A methionine on a surface strand of profilin, an actin-binding protein taken here from a green plant, lay at the centre of the site addressed by a 66-residue minibinder.

Target sequence: MSWQAYIDDHLLATLPGGGQLTHAAILGQDGGLWASSPDFPEVSEDEVTAIMKGFDDAAALAATGLRIGGEKYMVVAGEPGEAIRGKKGPGGVTIKKTATALVFGIYDEGVTGSECNVVVENLGDYLKDQGI

Starting design: SRARYEALLAEVAREQVALFKPWYAGERAEAGEGPATPEEEREAIRELLEYLRPDIEDLAMRRLLQ

In silico complex, binder last:
Amino acid sequence: MSWQAYIDDHLLATLPGGGQLTHAAILGQDGGLWASSPDFPEVSEDEVTAIMKGFDDAAALAATGLRIGGEKYMVVAGEPGEAIRGKKGPGGVTIKKTATALVFGIYDEGVTGSECNVVVENLGDYLKDQGI
Amino acid sequence: SRARYEALLAEVAREQVALFKPWYAGERAEAGEGPATPEEEREAIRELLEYLRPDIEDLAMRRLLQ
Repeated sequence: MSWQAYIDDHLLATLPGGGQLTHAAILGQDGGLWASSPDFPEVSEDEVTAIMKGFDDAAALAATGLRIGGEKYMVVAGEPGEAIRGKKGPGGVTIKKTATALVFGIYDEGVTGSECNVVVENLGDYLKDQGI
Repeated sequence: SRARYEALLAEVAREQVALFKPWYAGERAEAGEGPATPEEEREAIRELLEYLRPDIEDLAMRRLLQ
């Protein structure tokens, strides 16, 4: 299965509530793009660095805000070392860390944080089970 | 059990408030405002927890089922 198929067939699949993630991507932990939805924001090297540090220090990330493509999210409680979650208005983001990658899901109104967490973290857990 | 779930809700809420306080202070500073009064902070926290109720409930449930 190609990396793009993980985007198209898993992350962007219709969710239980009938909605869909707005954006999705898989990046290497160095910031290299493996695959993404067509309009996924460009994640800068500084943003990836802050995200990687946030897995070990969520409070420090929370203080400055979670930034993705220049968009600022309020950090919400997540799973230390495993997943970072953010909220902005009616939408949000989930970032799941694997051994080598970062799995991103971004949603707007019509999708719940719970739905986003499930689809992003399930794919991340699957990739971890495959040694990725 | 119901009692363990309620304890997890309280724990997650406390974690969330701890993450929120430095964020809120930063947002106020960016807006050119001074430190929040105790009353302002309590109201901001109340609004936060209502805004994040589904997320707090979801995380508490995930921890309960682990």

Every structure and binding outcome described here was computed, and none was measured.

Target M74 was surrounded by F20 and W23 from the binder's first helix and L48, Y51 and L52 from its second. Nearby, the target offered exposed backbone from V75 to G78 and charged side chains including K72, R85, K87 and E121. Each trial modified the best design so far, termed the reference, and was compared with it.

Trial 1 combined W23L and L59D, and predicted binding was severely impaired. W23 had lain against target G65, K72, Y73 and M74, and L59 against A77 and G78. The variant could not be placed reliably. Loss of the broad aromatic ring, a new charge at a packing position, or both may have been responsible.

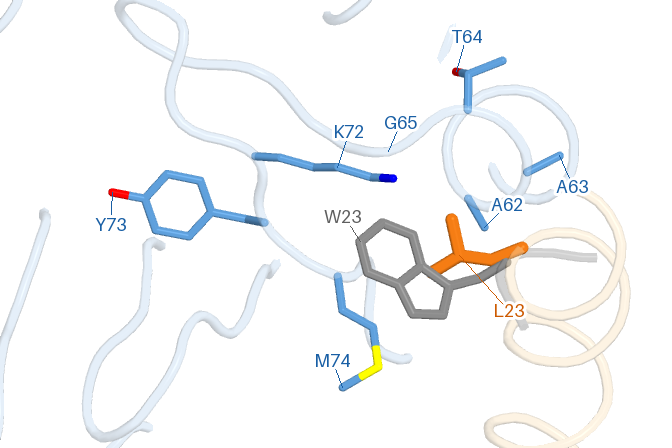
W23L is shown with the old side chain in gray, the new in orange, and target residues including K72, Y73 and M74 in blue. The close-ups each come from a single predicted structure, whose polar contacts are dashed; the text counts only contacts that most of the models share.

In trial 2, the Q16R/L59Y variant was modelled to bind less strongly than the reference. On the first helix, Q16 had hydrogen-bonded to the backbone of target V75 and A77; arginine bonded to that of V76 instead and approached the like-charged R85. Y59 left target A77 and G78 for R85, G113, S114 and N117. Neither substitution's effect was isolated.

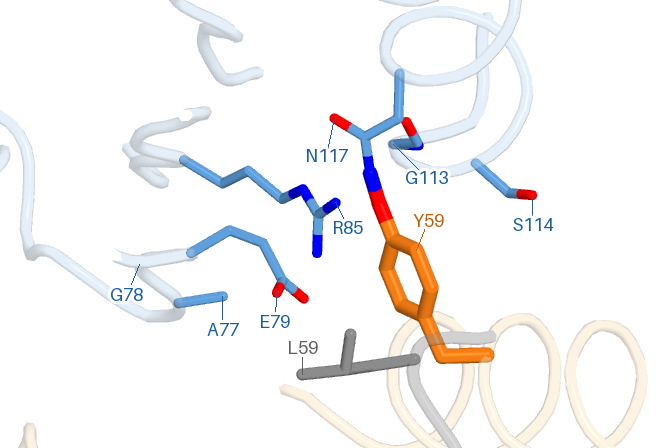
L59Y is shown with target A77, G78, R85, G113, S114 and N117.

In trial 3, Q16W was expected to weaken the complex greatly. Tryptophan rested against target V76 and A77 but made neither backbone hydrogen bond, suggesting that bulk was a poor replacement for polar pairing here.

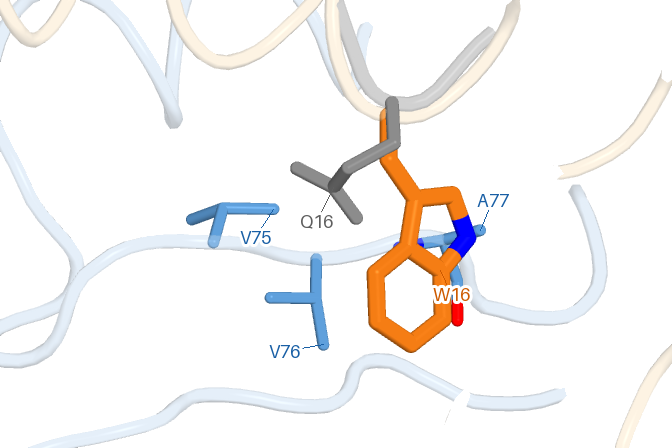
Q16W is shown beside target V75, V76 and A77.

Trial 4 paired Q16V with D55E, and computed binding was impaired. Valine, whose side chain cannot hydrogen-bond, only grazed target A77, while E55 on the second helix preserved the salt bridge to target K87. This pointed to position 16, without excluding a cost at 55.

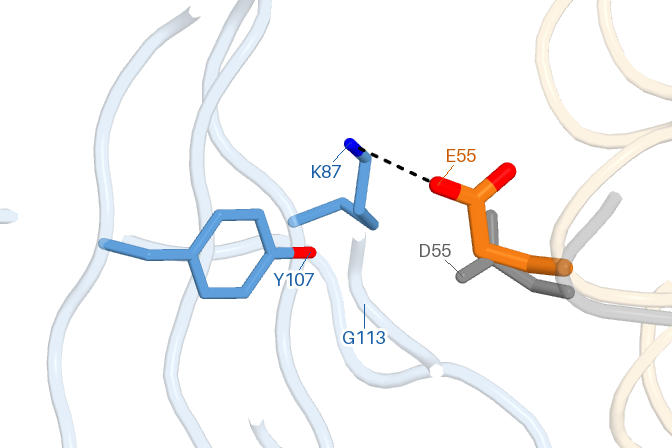
D55E is shown with target K87, Y107 and G113.

The L19V/L52K variant of trial 5 was predicted to bind far less strongly than the reference. L19, on the first helix, had contacted target A58, A62 and A77, and L52 had contacted M74, V76 and K87. No dependable binding arrangement emerged. Shortening one leucine and replacing the other with a positive charge near K87 were both plausible causes.

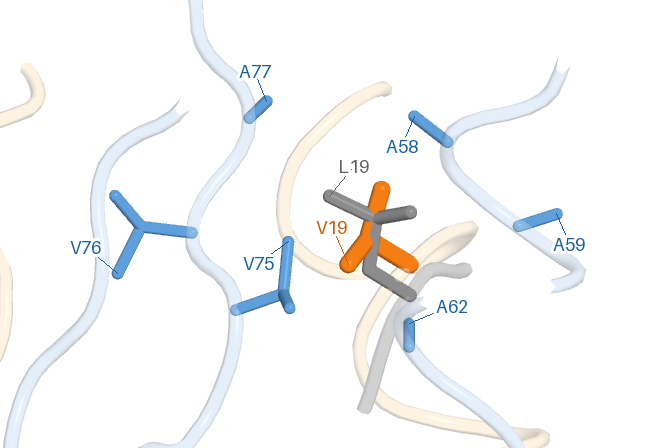
L19V is shown among target residues including A58, A62 and A77.

In trial 6, D58S on the second helix was expected to leave the complex essentially unchanged, and it was not retained. Serine kept the hydrogen bond to target S114 without the accompanying packing, which apparently mattered little.

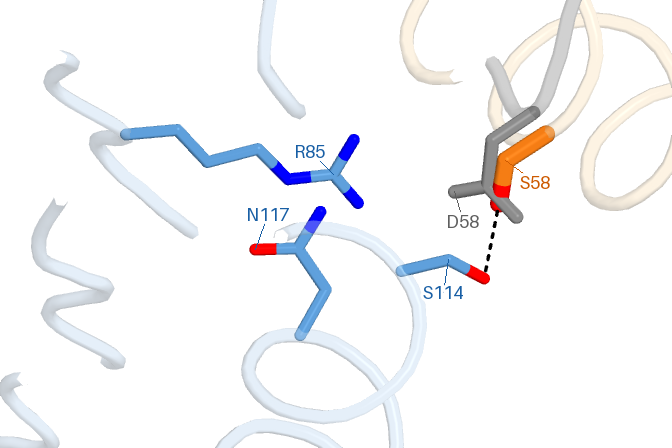
D58S is shown with target R85, S114 and N117.

With E27W on the first helix in trial 7, modelled binding was impaired. The glutamate had formed a salt bridge with target K72, whereas tryptophan found no lasting contact. The lost charge pair was the likely cost.

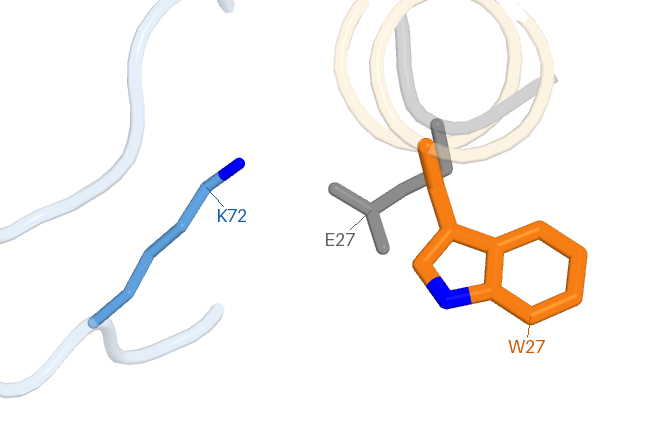
E27W is shown near target K72.

In trial 8, the P54D variant was computed to bind more strongly than the reference and replaced it. Neither residue made persistent contact with the target, so contacts did not explain the gain. Proline disrupts helical hydrogen bonding, and its removal may have steadied the second helix.

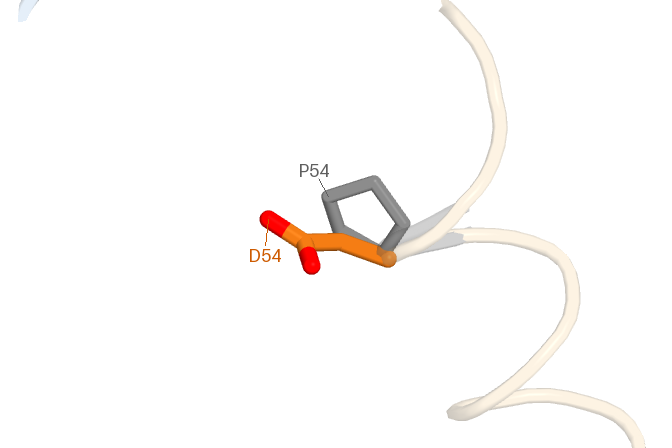
P54D is shown with no target residue close enough to draw.

In trial 9, W23V, made on the P54D background, was expected to weaken the complex greatly. Valine touched only target A62, abandoning G65 and K72 through M74. Binder F20 also lost target M74, and binder P22 lost A63, suggesting that the large ring had helped seat the first helix.

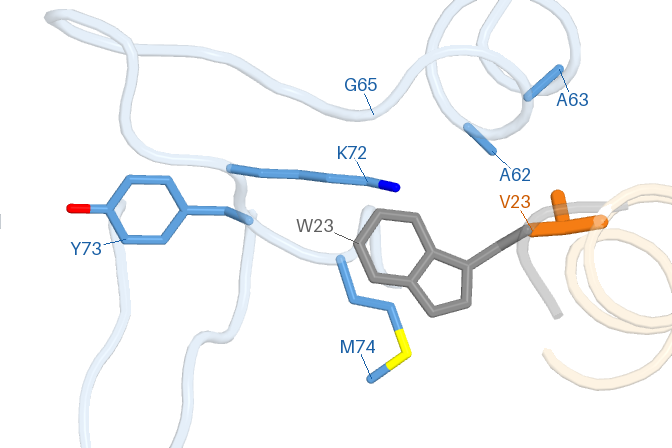
W23V is shown with target A62, G65, K72, Y73 and M74.

Trial 10 introduced R62K and R63K late in the second helix; predicted binding was about the same, and neither was kept. K62 retained the salt bridge to target E121 and added one to E79, while remaining near R85. K63 lost the hydrogen bond to the target G78 backbone, and binder Q66 gained one to E79. These changes may have offset each other.

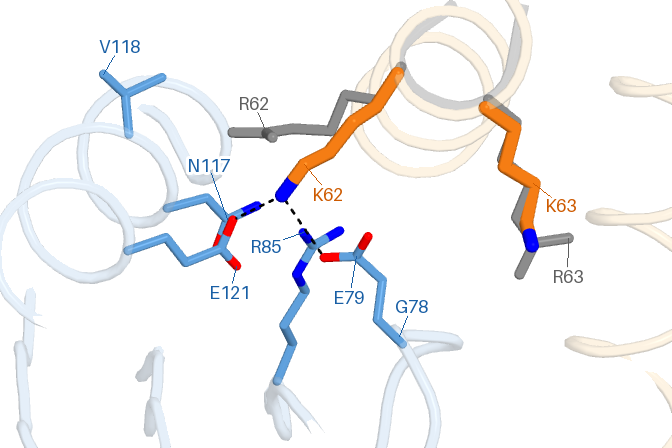
R62K and R63K are shown with target G78, E79, R85 and E121.

The W23Y variant of trial 11 was modelled to bind less strongly than the reference. Tyrosine held target K72 and M74 but no longer covered G65 or Y73. The penalty was smaller than with valine, consistent with a smaller aromatic ring partly replacing the indole.

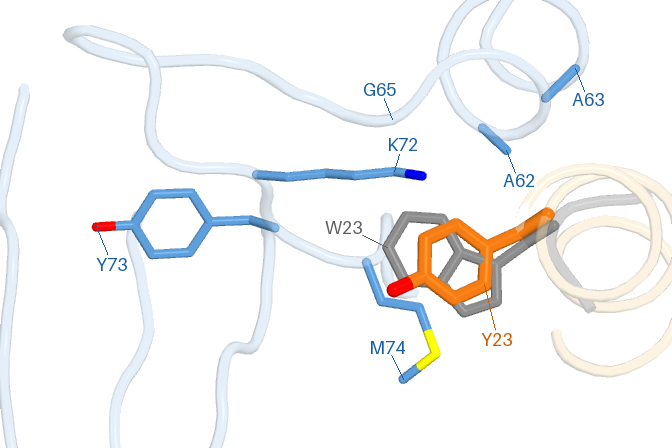
W23Y is shown with target G65, K72, Y73 and M74.

In trial 12, Y51A with R63D was expected to weaken the complex severely. Alanine gave up the tyrosine's packing against target M74, K87 and G89 and its hydrogen bond to the G89 backbone. D63 lost the bond to target G78 and sat near the similarly charged E79. Either substitution could have contributed.

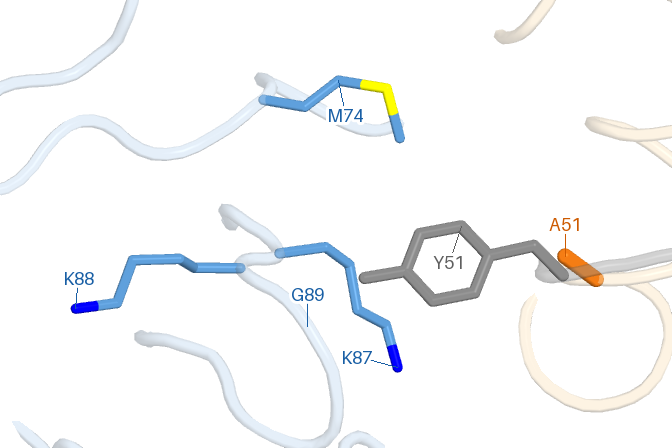
Y51A is shown with target M74, K87, K88 and G89.

Trial 13 tested L19I, and computed binding was impaired. In this reference, leucine touched target A59, A62 and A77; isoleucine missed A59. Branching closer to the backbone probably suited this alanine-rich surface less well.

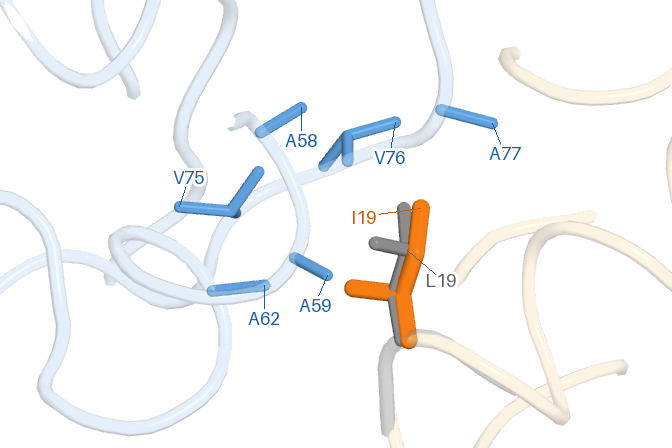
L19I is shown with target A59, A62 and A77.

In trial 14, the L52V variant was predicted to bind about as strongly as the reference and was set aside. Valine kept target K87 but lost M74 and V76, while binder D58 gained polar contacts with target R85 and N117. The lost packing was apparently either dispensable or compensated.

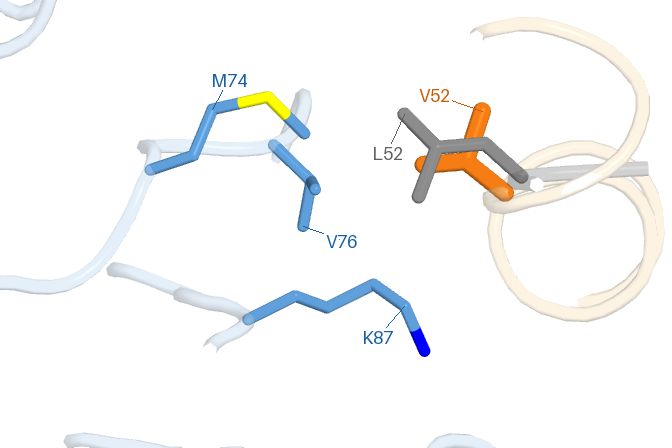
L52V is shown with target M74, V76 and K87.

In trial 15, P22Y on the first helix was expected to leave the complex about as stable, and the reference stood. Tyrosine extended the contact with target A63 to A59 and A62, while binder Q16 lost its bond to target V75. Wider coverage brought no evident benefit.

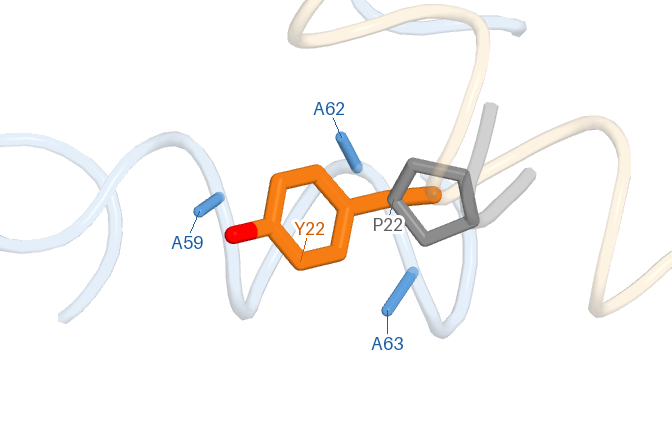
P22Y is shown with target A59, A62 and A63.

Trial 16 combined V17I and G26N on the first helix. Predicted binding improved, and both were carried forward. Position 17 had no stable target contact before or after, whereas N26 added a hydrogen bond to the target A63 backbone where glycine had made no lasting contact. That bond was a plausible explanation, although an indirect effect of I17 could not be excluded.

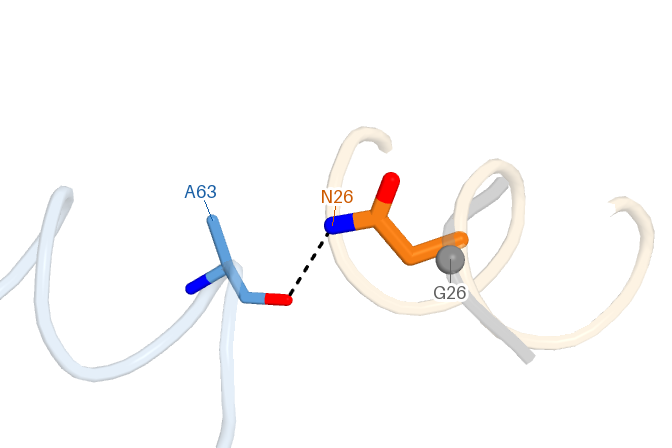
G26N is shown beside target A63.

In trial 17, the Q16N variant was modelled to bind more strongly than this new reference and succeeded it. The shorter amide kept the hydrogen bond to the target A77 backbone, gave up that to V75, and packed against A77 in place of V76. Binder L19 gained contact with target V76, and binder R63 formed a salt bridge with target E79. Given the results with arginine, tryptophan and valine, a compact side chain able to bond to A77 seemed preferred.

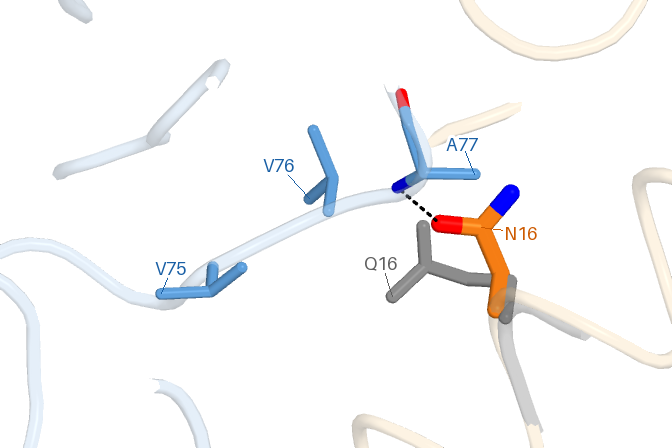
Q16N is shown with target V75, V76 and A77.

In trial 18, E30Q on the first helix was expected to leave the strength of the complex largely unchanged, and it was not adopted. The salt bridge to target K72 dwindled to a glancing contact, perhaps tolerated because binder E27 still paired with that lysine.

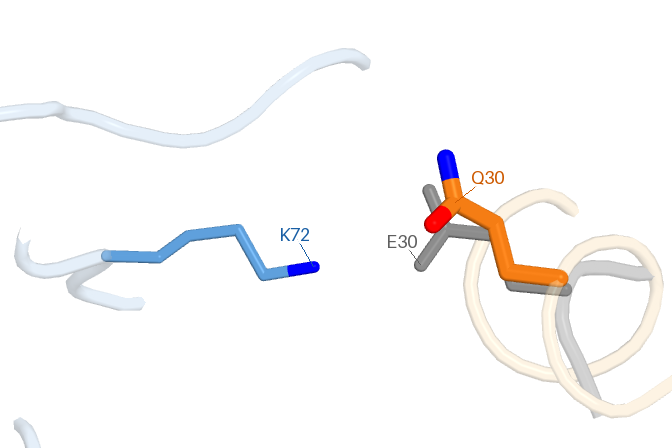
E30Q is shown near target K72.

The best design overall came from trial 17 and carried Q16N, V17I, G26N and P54D. It was predicted to bind far better than the starting design, with a confidently modelled interface.

Final design: SRARYEALLAEVARENIALFKPWYANERAEAGEGPATPEEEREAIRELLEYLRDDIEDLAMRRLLQ

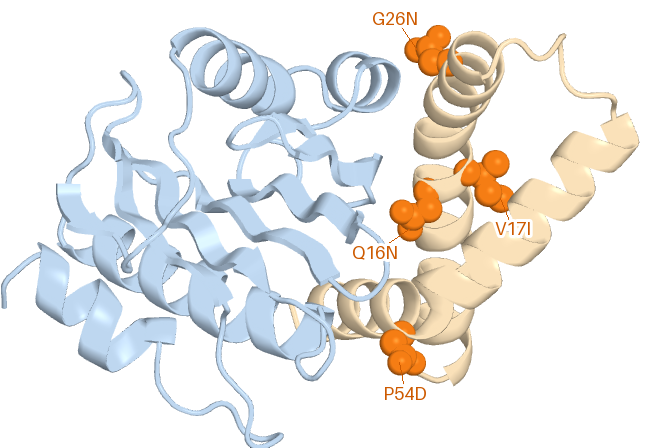
The final complex is shown with the target in pale blue, the binder in pale orange, and the side chains introduced by Q16N, V17I, G26N and P54D as orange spheres.

Taken together, the predictions favored a binder that enclosed target M74 with aromatic and aliphatic side chains at F20, W23, L48 and Y51. The evidence was clearest for tryptophan at 23, as Y51 was changed only in a pair and F20 and L48 were never varied. Leucine suited position 19, against the target's alanines. Around this core, the models favored small amides bonding to target backbone, namely N16 to A77 and, less certainly, N26 to A63. They also preferred glutamate at 27, opposite target K72, and aspartate over proline at 54, outside the interface. An acid at 55 paired with target K87, although no other kind of side chain was tested there.

Binder positions 22, 30, 52, 58, 62 and 63 each tolerated at least one substitution without predicted gain. The predictions argued against shrinking W23, placing bulky or nonpolar side chains at 16, using β-branched residues at 19, and exchanging the acid at 27 for a large aromatic ring. On the weaker evidence of paired substitutions, they also discouraged truncating Y51, replacing L59 with aspartate or tyrosine, and introducing like charges beside target K87 or E79.